Our target is a protein from Hyphomicrobiales that belongs to the RidA family. The site we are looking at combines one face of a helix with neighboring strands and loops, and it presents a mixture of charged side chains, small nonpolar patches and exposed backbone.

Here is the target sequence: MTSDFSSIIERFGVGKRGSLAVVHGGTGYFACTPQAPYDGSLTAAEQTRQLLAKAEGRLAEIGSAREGLIFCALILADMQDYAAVNEVWDEWVAGIAPPARACFEAKLASPDLKVEMIMIAATKAA

And here is the starting design, a minibinder of 69 residues: NNEYYPDIQLTKEQQEEYLELIDELHKDGLMSENQAERLKAAARTGFFSSYTIEMLAERAVELEEQRAQ

Computed backbone of the complex, before any changes:
């Protein structure tokens, strides 16, 4: 028997395997990748630009913005890309107080992915 | 990992069309002010999920049905 949490969890894009985003208690959660289909010919910096452009859209959809970001796990397929990806990231957060952040290496879901991020953000009241 | 609802990059023309649709939906009571503000902000970033596009298409049909009464 499953309780109905729809009164306290707002879900965006509920799919078979997961939701695009969820909001609970004024906080939103989502993961973001570069634009699919993933293009392994793009550099990690180029993929990060795609990812952050999409993340701005997702943040807006859940009632947040770049400055509402609380936490970001920045996940690289290869730590050799750390400096290049940070250059893009630093520009993206330059005008705000940046979120808490962790950066680490992991094998991602596709060999064409060089970056993925997990984002947690404050959301405005509905 | 969003293969069920891929993200769609909007052209400038599409952004303008969605901004107008969202305003019409809000004006006619098919969308709250908060949701309209959020979706307009999202449209201006240039990306919608296919989920958002499908939802807006459904609401556009609803709007047309109301106006045909």
């Amino acid at each position: 028997m499953t309780s109905d949490f729809s009164s306290i969890i707002e879900r965006f894009g509920v799919g078979k395997r997961g939701s695009l985003a969820v909001v609970h208690g004024g906080t939103g959660y989502f993961a973001c990748t570069p634009q699919a289909p993933y293009d392994g010919s793009l550099t990690a910096a180029e993929q990060t630009r795609q990812l952050l452009a999409k993340a701005e859209g997702r943040l807006a959809e859940i009632g947040s913005a770049r400055e509402g970001l609380i936490f970001c796990a920045l996940i690289l397929a290869d730590m050799q890309d750390y400096a290049a990806v940070n250059e893009v990231w630093d520009e993206w957060v330059a005008g705000i107080a940046p979120p808490a952040r962790a950066c680490f290496e992991a094998k991602l879901a596709s060999p064409d992915l060089k970056v993925e991020m997990i984002m947690i953000a404050a959301t405005k009241a509905a | 990992n969003n293969e069920y609802y891929p993200d769609i990059q909007l052209t400038k023309e599409q952004q303008e069309e969605y901004l107008e649709l969202i305003d019409e939906l809000h004006k006619d009571g098919l969308m709250s002010e908060n949701q309209a503000e959020r979706l307009k902000a999202a449209a201006r970033t240039g990306f919608f999920s296919s989920y958002t596009i499908e939802m807006l298409a459904e609401r556009a049909v609803e709007l047309e049905e109301q106006r045909a009464q």

Every structure and every effect on binding that I describe comes from computation, with nothing measured in a lab. Each mutant is built on the best design so far, which I call the baseline, and is judged against it.

We begin with two substitutions together, Y4->D in the binder's N-terminal loop and L39->F in its second helix. Y4 only grazes target G15 and K16, and L39 hardly reaches target E61. This mutant is a far better predicted binder. D4 rests against target G15 and hydrogen-bonds to the backbone of K16, while F39 meets target F12 and E61. Elsewhere, binder N1 gains hydrogen bonds to target A31 and T33, and the backbone of binder S49 bonds to target E61. A closer fit in both regions probably helps, though we cannot divide the credit. Both substitutions enter the baseline.

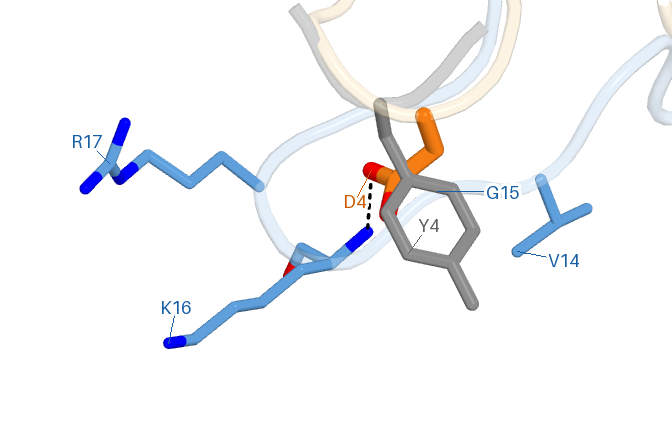
Y4->D beside target V14, G15, K16 and R17, with the old side chain in gray, the new one in orange and target residues in blue. Here and below, any dashes link polar atoms that lie close in one sampled model; the text goes by what most predictions agree on, which may be fewer bonds.

Next come E3->R in the loop and R38->L in the second helix. E3 forms a salt bridge with target R17. R38 forms one with target E10, hydrogen-bonds to the backbone of E61 and lies against I62 and G63. The mutant ranks far lower, so the baseline stands. R3 finds no lasting partner, L38 settles against target A60, G63, S64 and A65, and binder N34 lets go of the target's C-terminal end. Losing the complementary charges is a likely cause, but either substitution could dominate.

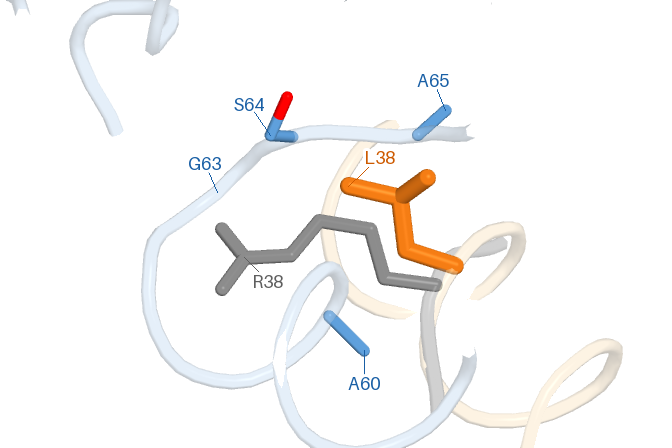
R38->L near target A60, G63, S64 and A65, with the old binder laid onto the new pose.

Now take L25->I, in the first helix, where the leucine has no steady contact with the target. The ranking is essentially unchanged. Isoleucine makes no steady contact either, and the helix apparently accepts either hydrophobic shape. We keep L25.

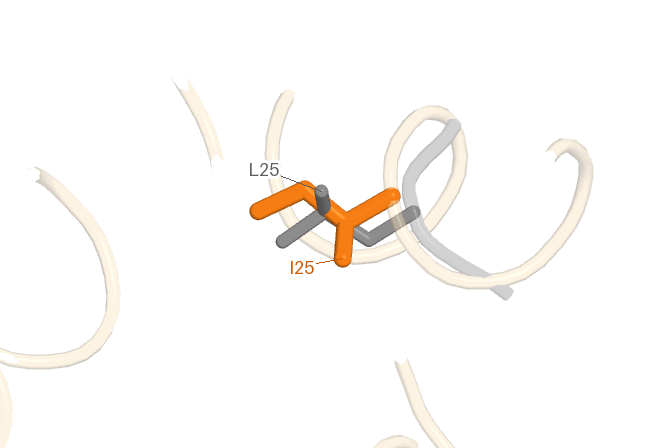
L25->I, with no target residue near enough to be drawn.

Back in the second helix, T45->R replaces a threonine that sits against E56 and G57 of the target helix. This substitution is predicted to destabilize the complex. Arginine makes a salt bridge with target E56, but the contact with G57 disappears, as does that between binder R38 and target I62. Glycine lets a neighbor approach closely, so a compact residue fitting there may be worth more than an added charge pair. T45 stays.

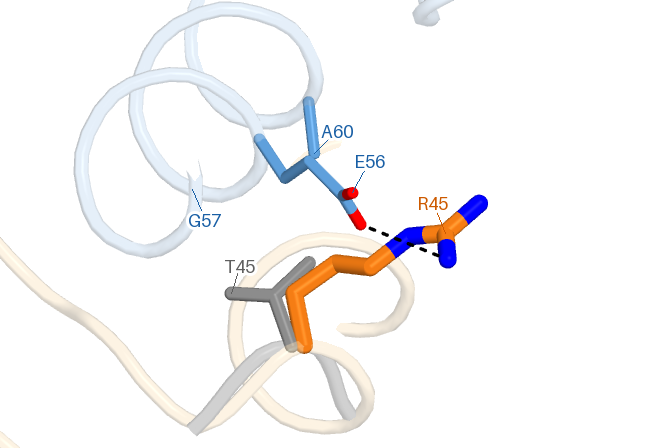
T45->R alongside target E56, G57 and A60.

M55->I lies in the third helix, and the methionine has no persistent partner on the target. The mutant is a better predicted binder, and I55 joins the baseline. The isoleucine has no such partner either. Elsewhere, binder R38 gains packing against target E61, while binder F39 loses it and binder N1 eases off target T33. These shifts do not explain the gain, which may be an indirect effect of the binder's own packing.

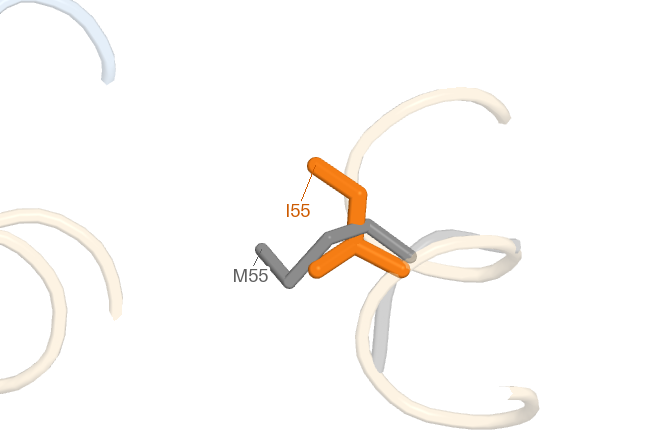
M55->I, with no target residue close enough to appear.

In the binder's second strand we have F47->W. The phenylalanine lies on A53 and K54 of the target helix. This substitution is predicted to stabilize the complex. Tryptophan keeps those contacts and also reaches target Q35, so its larger ring probably helps by covering more surface, from the helix across to the adjacent loop. W47 is carried forward.

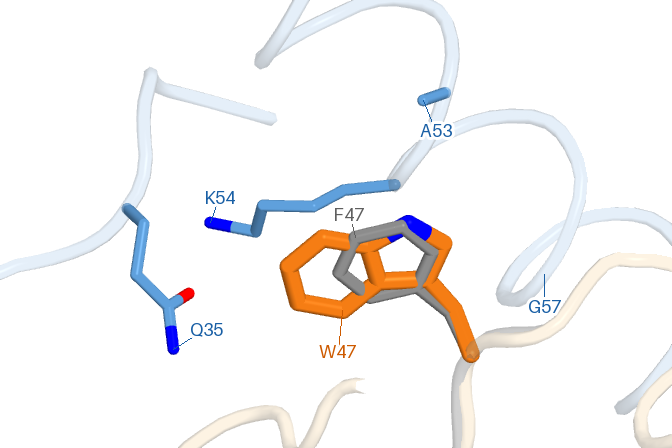
F47->W with target Q35, A53, K54 and G57.

One position along, F48->M changes a residue that just brushes target E61. The mutant ranks about level with the baseline. Methionine makes the same glancing contact, which suggests that the aromatic ring is dispensable here. We stay with F48.

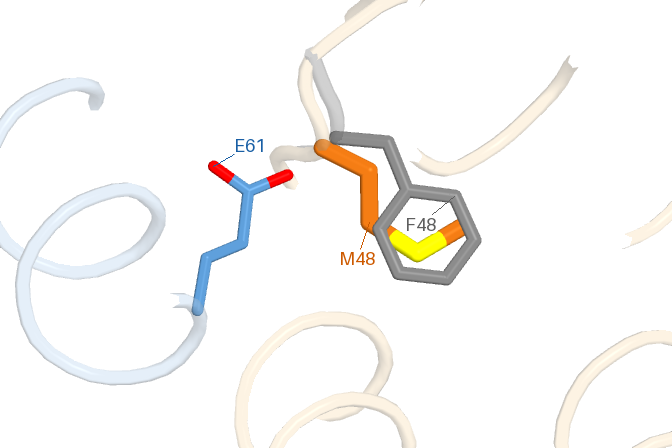
F48->M next to target E61.

At the same position, F48->D puts an acid in place of that light touch on target E61. The result is a far poorer predicted binder, and we leave it behind. D48 brings its negative charge close to that of target E61, and binder F39 loses its contact with target F12. Repulsion is the natural explanation, perhaps compounded by the removal of a hydrophobic side chain from the binder's fold.

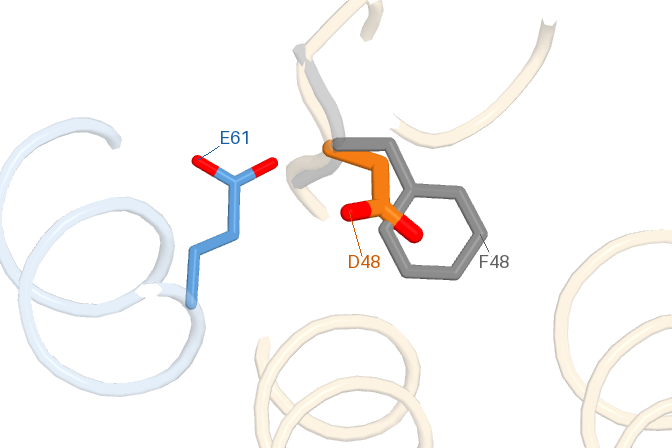
F48->D next to target E61.

F48->I offers a branched hydrocarbon in place of the same phenylalanine, at the fringe of target E61. Predicted binding hardly moves, and F48 remains. Isoleucine also only skims target E61. Taken together, these variants suggest that the position is flexible about nonpolar shape but sensitive to negative charge.

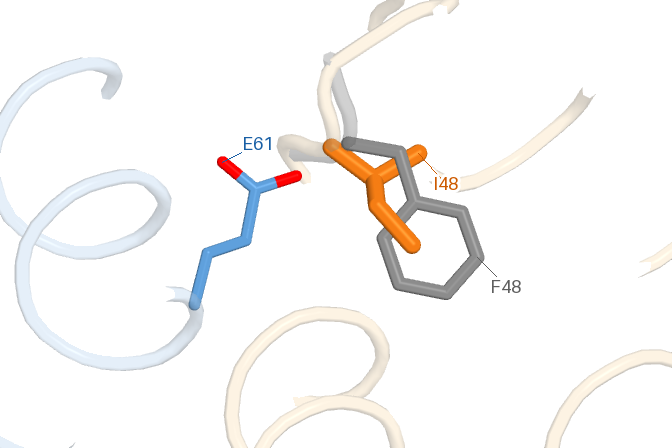
F48->I next to target E61.

We return to the first helix for L19->A, which shortens a leucine that makes no regular contact with the target. This mutant ranks about the same. Alanine is likewise out of reach, so the interface seems not to depend on bulk here. The baseline keeps L19.

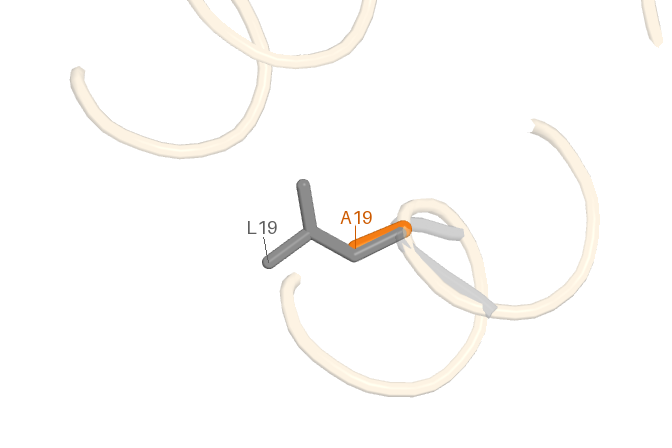
L19->A, with no target residue within drawing range.

Now consider D4->Y with F39->L, which restores the starting residues while keeping binder W47 and I55. D4 touches target G15 and bonds to the backbone of K16, and F39 leans on target F12. The mutant ranks far lower. Y4 still touches target G15 but lacks the hydrogen bond, L39 has no steady partner, and binder R38 loses packing against target E61 and I62. The pair D4 and F39 evidently still matters, and we keep it, although its members' separate contributions remain unresolved.

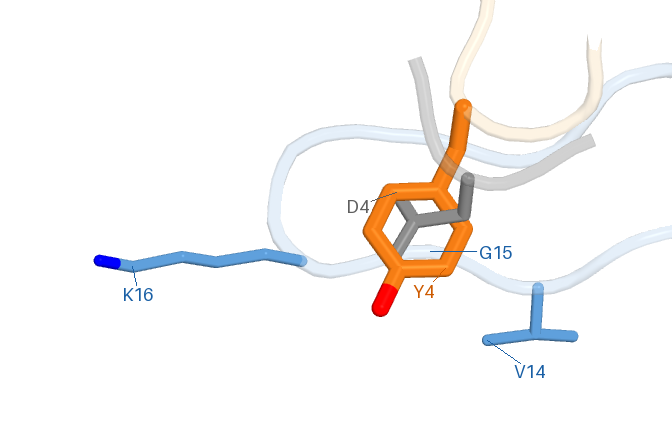
D4->Y beside target V14, G15 and K16.

R38->M is made on its own. Recall that this arginine pairs with target E10 and bonds to the backbone of E61, while lying along E61, I62 and G63. The mutant is a poorer predicted binder. Methionine retains contact with target I62 and G63 but cannot supply the polar interactions, and binder F39 slips off target F12. I infer that arginine's charged tip contributes something a nonpolar chain cannot replace. R38 stays.

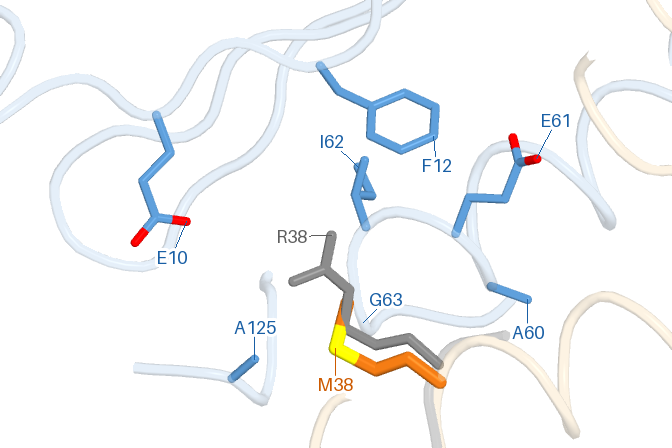
R38->M among target E10, F12, A60, E61, I62, G63 and A125.

The next mutant combines N1->L and F39->W. N1 makes a main-chain hydrogen bond with the backbone of target A31, and both touches and hydrogen-bonds to T33. F39 rests on target F12. Together, the substitutions are predicted to destabilize the complex greatly, and neither is kept. L1 loses the hydrogen bonds and merely grazes target T33 and Y38. W39 still meets target F12, and adds packing and a backbone hydrogen bond at E61. That pattern casts suspicion on the loosened N-terminus, but we cannot rule out a cost from the bulkier tryptophan.

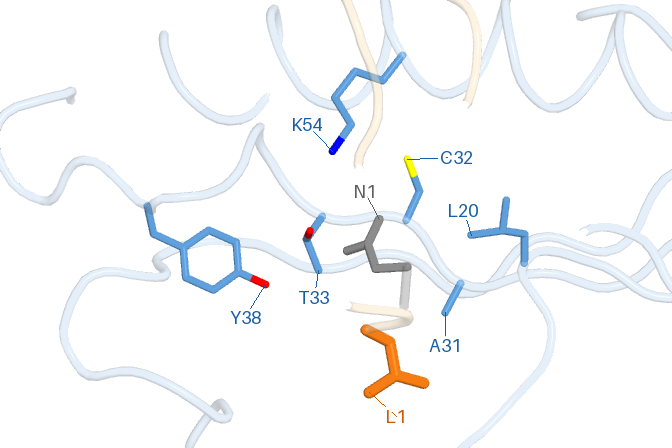
N1->L with target L20, A31, C32, T33, Y38 and K54.

In the first strand, D7->I replaces an aspartate that forms salt bridges with target K54 and R58, and whose backbone bonds to target Q35. This mutant ranks far below the baseline. Isoleucine preserves the backbone bond and still touches target K54, but the salt bridges vanish, and binder W47 no longer reaches target Q35. This basic patch appears to need an opposite charge, so D7 stays.

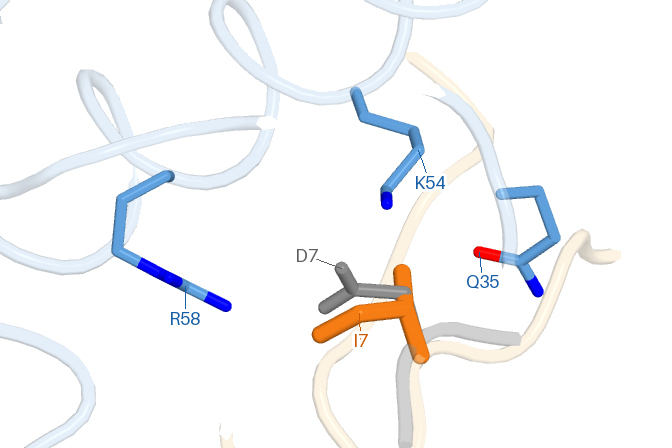
D7->I facing target Q35, K54 and R58.

Then we have T45->S in the second helix with Y51->I in the third. T45 contacts target E56 and G57, and Y51 covers target F12 and G13. The mutant is a much poorer predicted binder and is set aside. S45 touches only target E56, while I51 keeps the tyrosine's partners. Binder A42 also parts from target A60 and E61, and binder F39 from target F12. The smaller side chains may loosen the seating of the second helix, though we cannot assign that to either one.

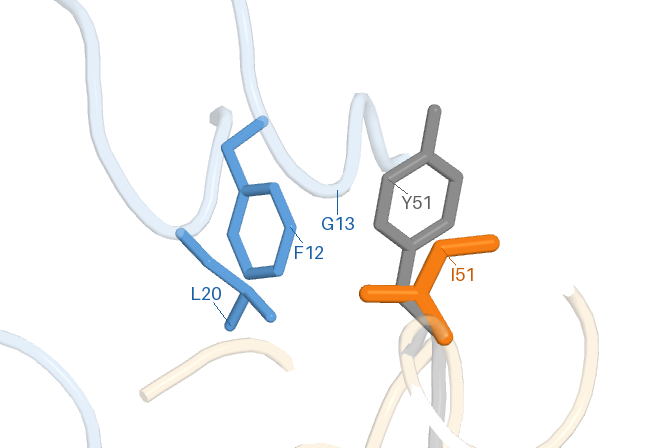
Y51->I near target F12, G13 and L20.

N1->D takes us to the asparagine that hydrogen-bonds with target A31 and T33. The mutant ranks about even with the baseline, so N1 is retained. Aspartate maintains those bonds, touches target C32, bonds to the backbone of T33 and forms salt bridges with K54 and R58. The contacts do not explain why no gain follows. Possibly the cost of stripping water from the charge offsets them, especially with binder D7 already serving that patch.

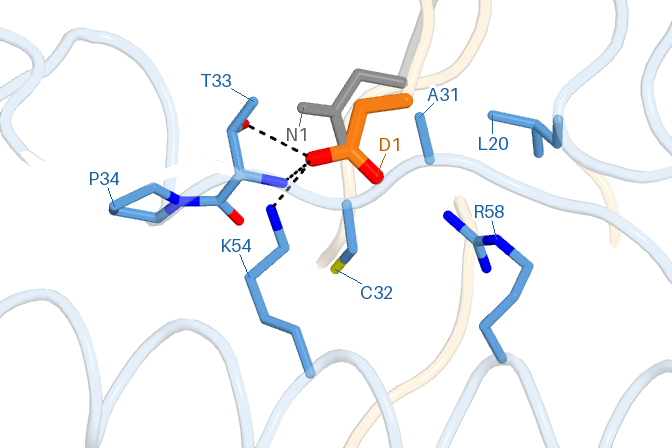
N1->D with target L20, A31, C32, T33, P34, K54 and R58.

The best design overall therefore carries Y4->D, L39->F, F47->W and M55->I. It is a far better predicted binder than the starting design, and its interface is modelled with confidence.

Here is its sequence: NNEDYPDIQLTKEQQEEYLELIDELHKDGLMSENQAERFKAAARTGWFSSYTIEILAERAVELEEQRAQ

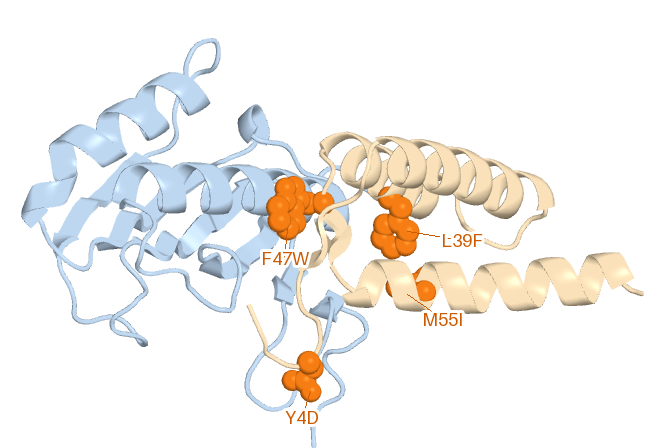
The whole final complex, with the target in pale blue, the binder in pale orange and side chains that differ from the start as orange spheres.

So what does this target want from a binder? The predictions favor matched charges, with an acid at binder position 7 facing target K54 and R58, and arginine at 38 reaching target E10 and the backbone of E61. They favor a large aromatic at 47, where tryptophan spans target Q35, A53 and K54, and a compact threonine at 45 over target G57.

They also favor aspartate at binder position 4, bonding to the backbone of target K16, together with phenylalanine at 39 against target F12, although that evidence belongs to the pair. At binder position 1, asparagine and aspartate, both able to hydrogen-bond to target T33, do about equally well. Away from the contact surface, isoleucine is preferred to methionine at 55, for reasons that remain unclear.

The predictions argue against nonpolar replacements at binder positions 7 and 38, arginine at 45, and an acid at 48 beside target E61. They also caution against judging a substitution by a new salt bridge alone, since on this surface an added charge pair can leave predicted binding unchanged or accompany a poorer fit.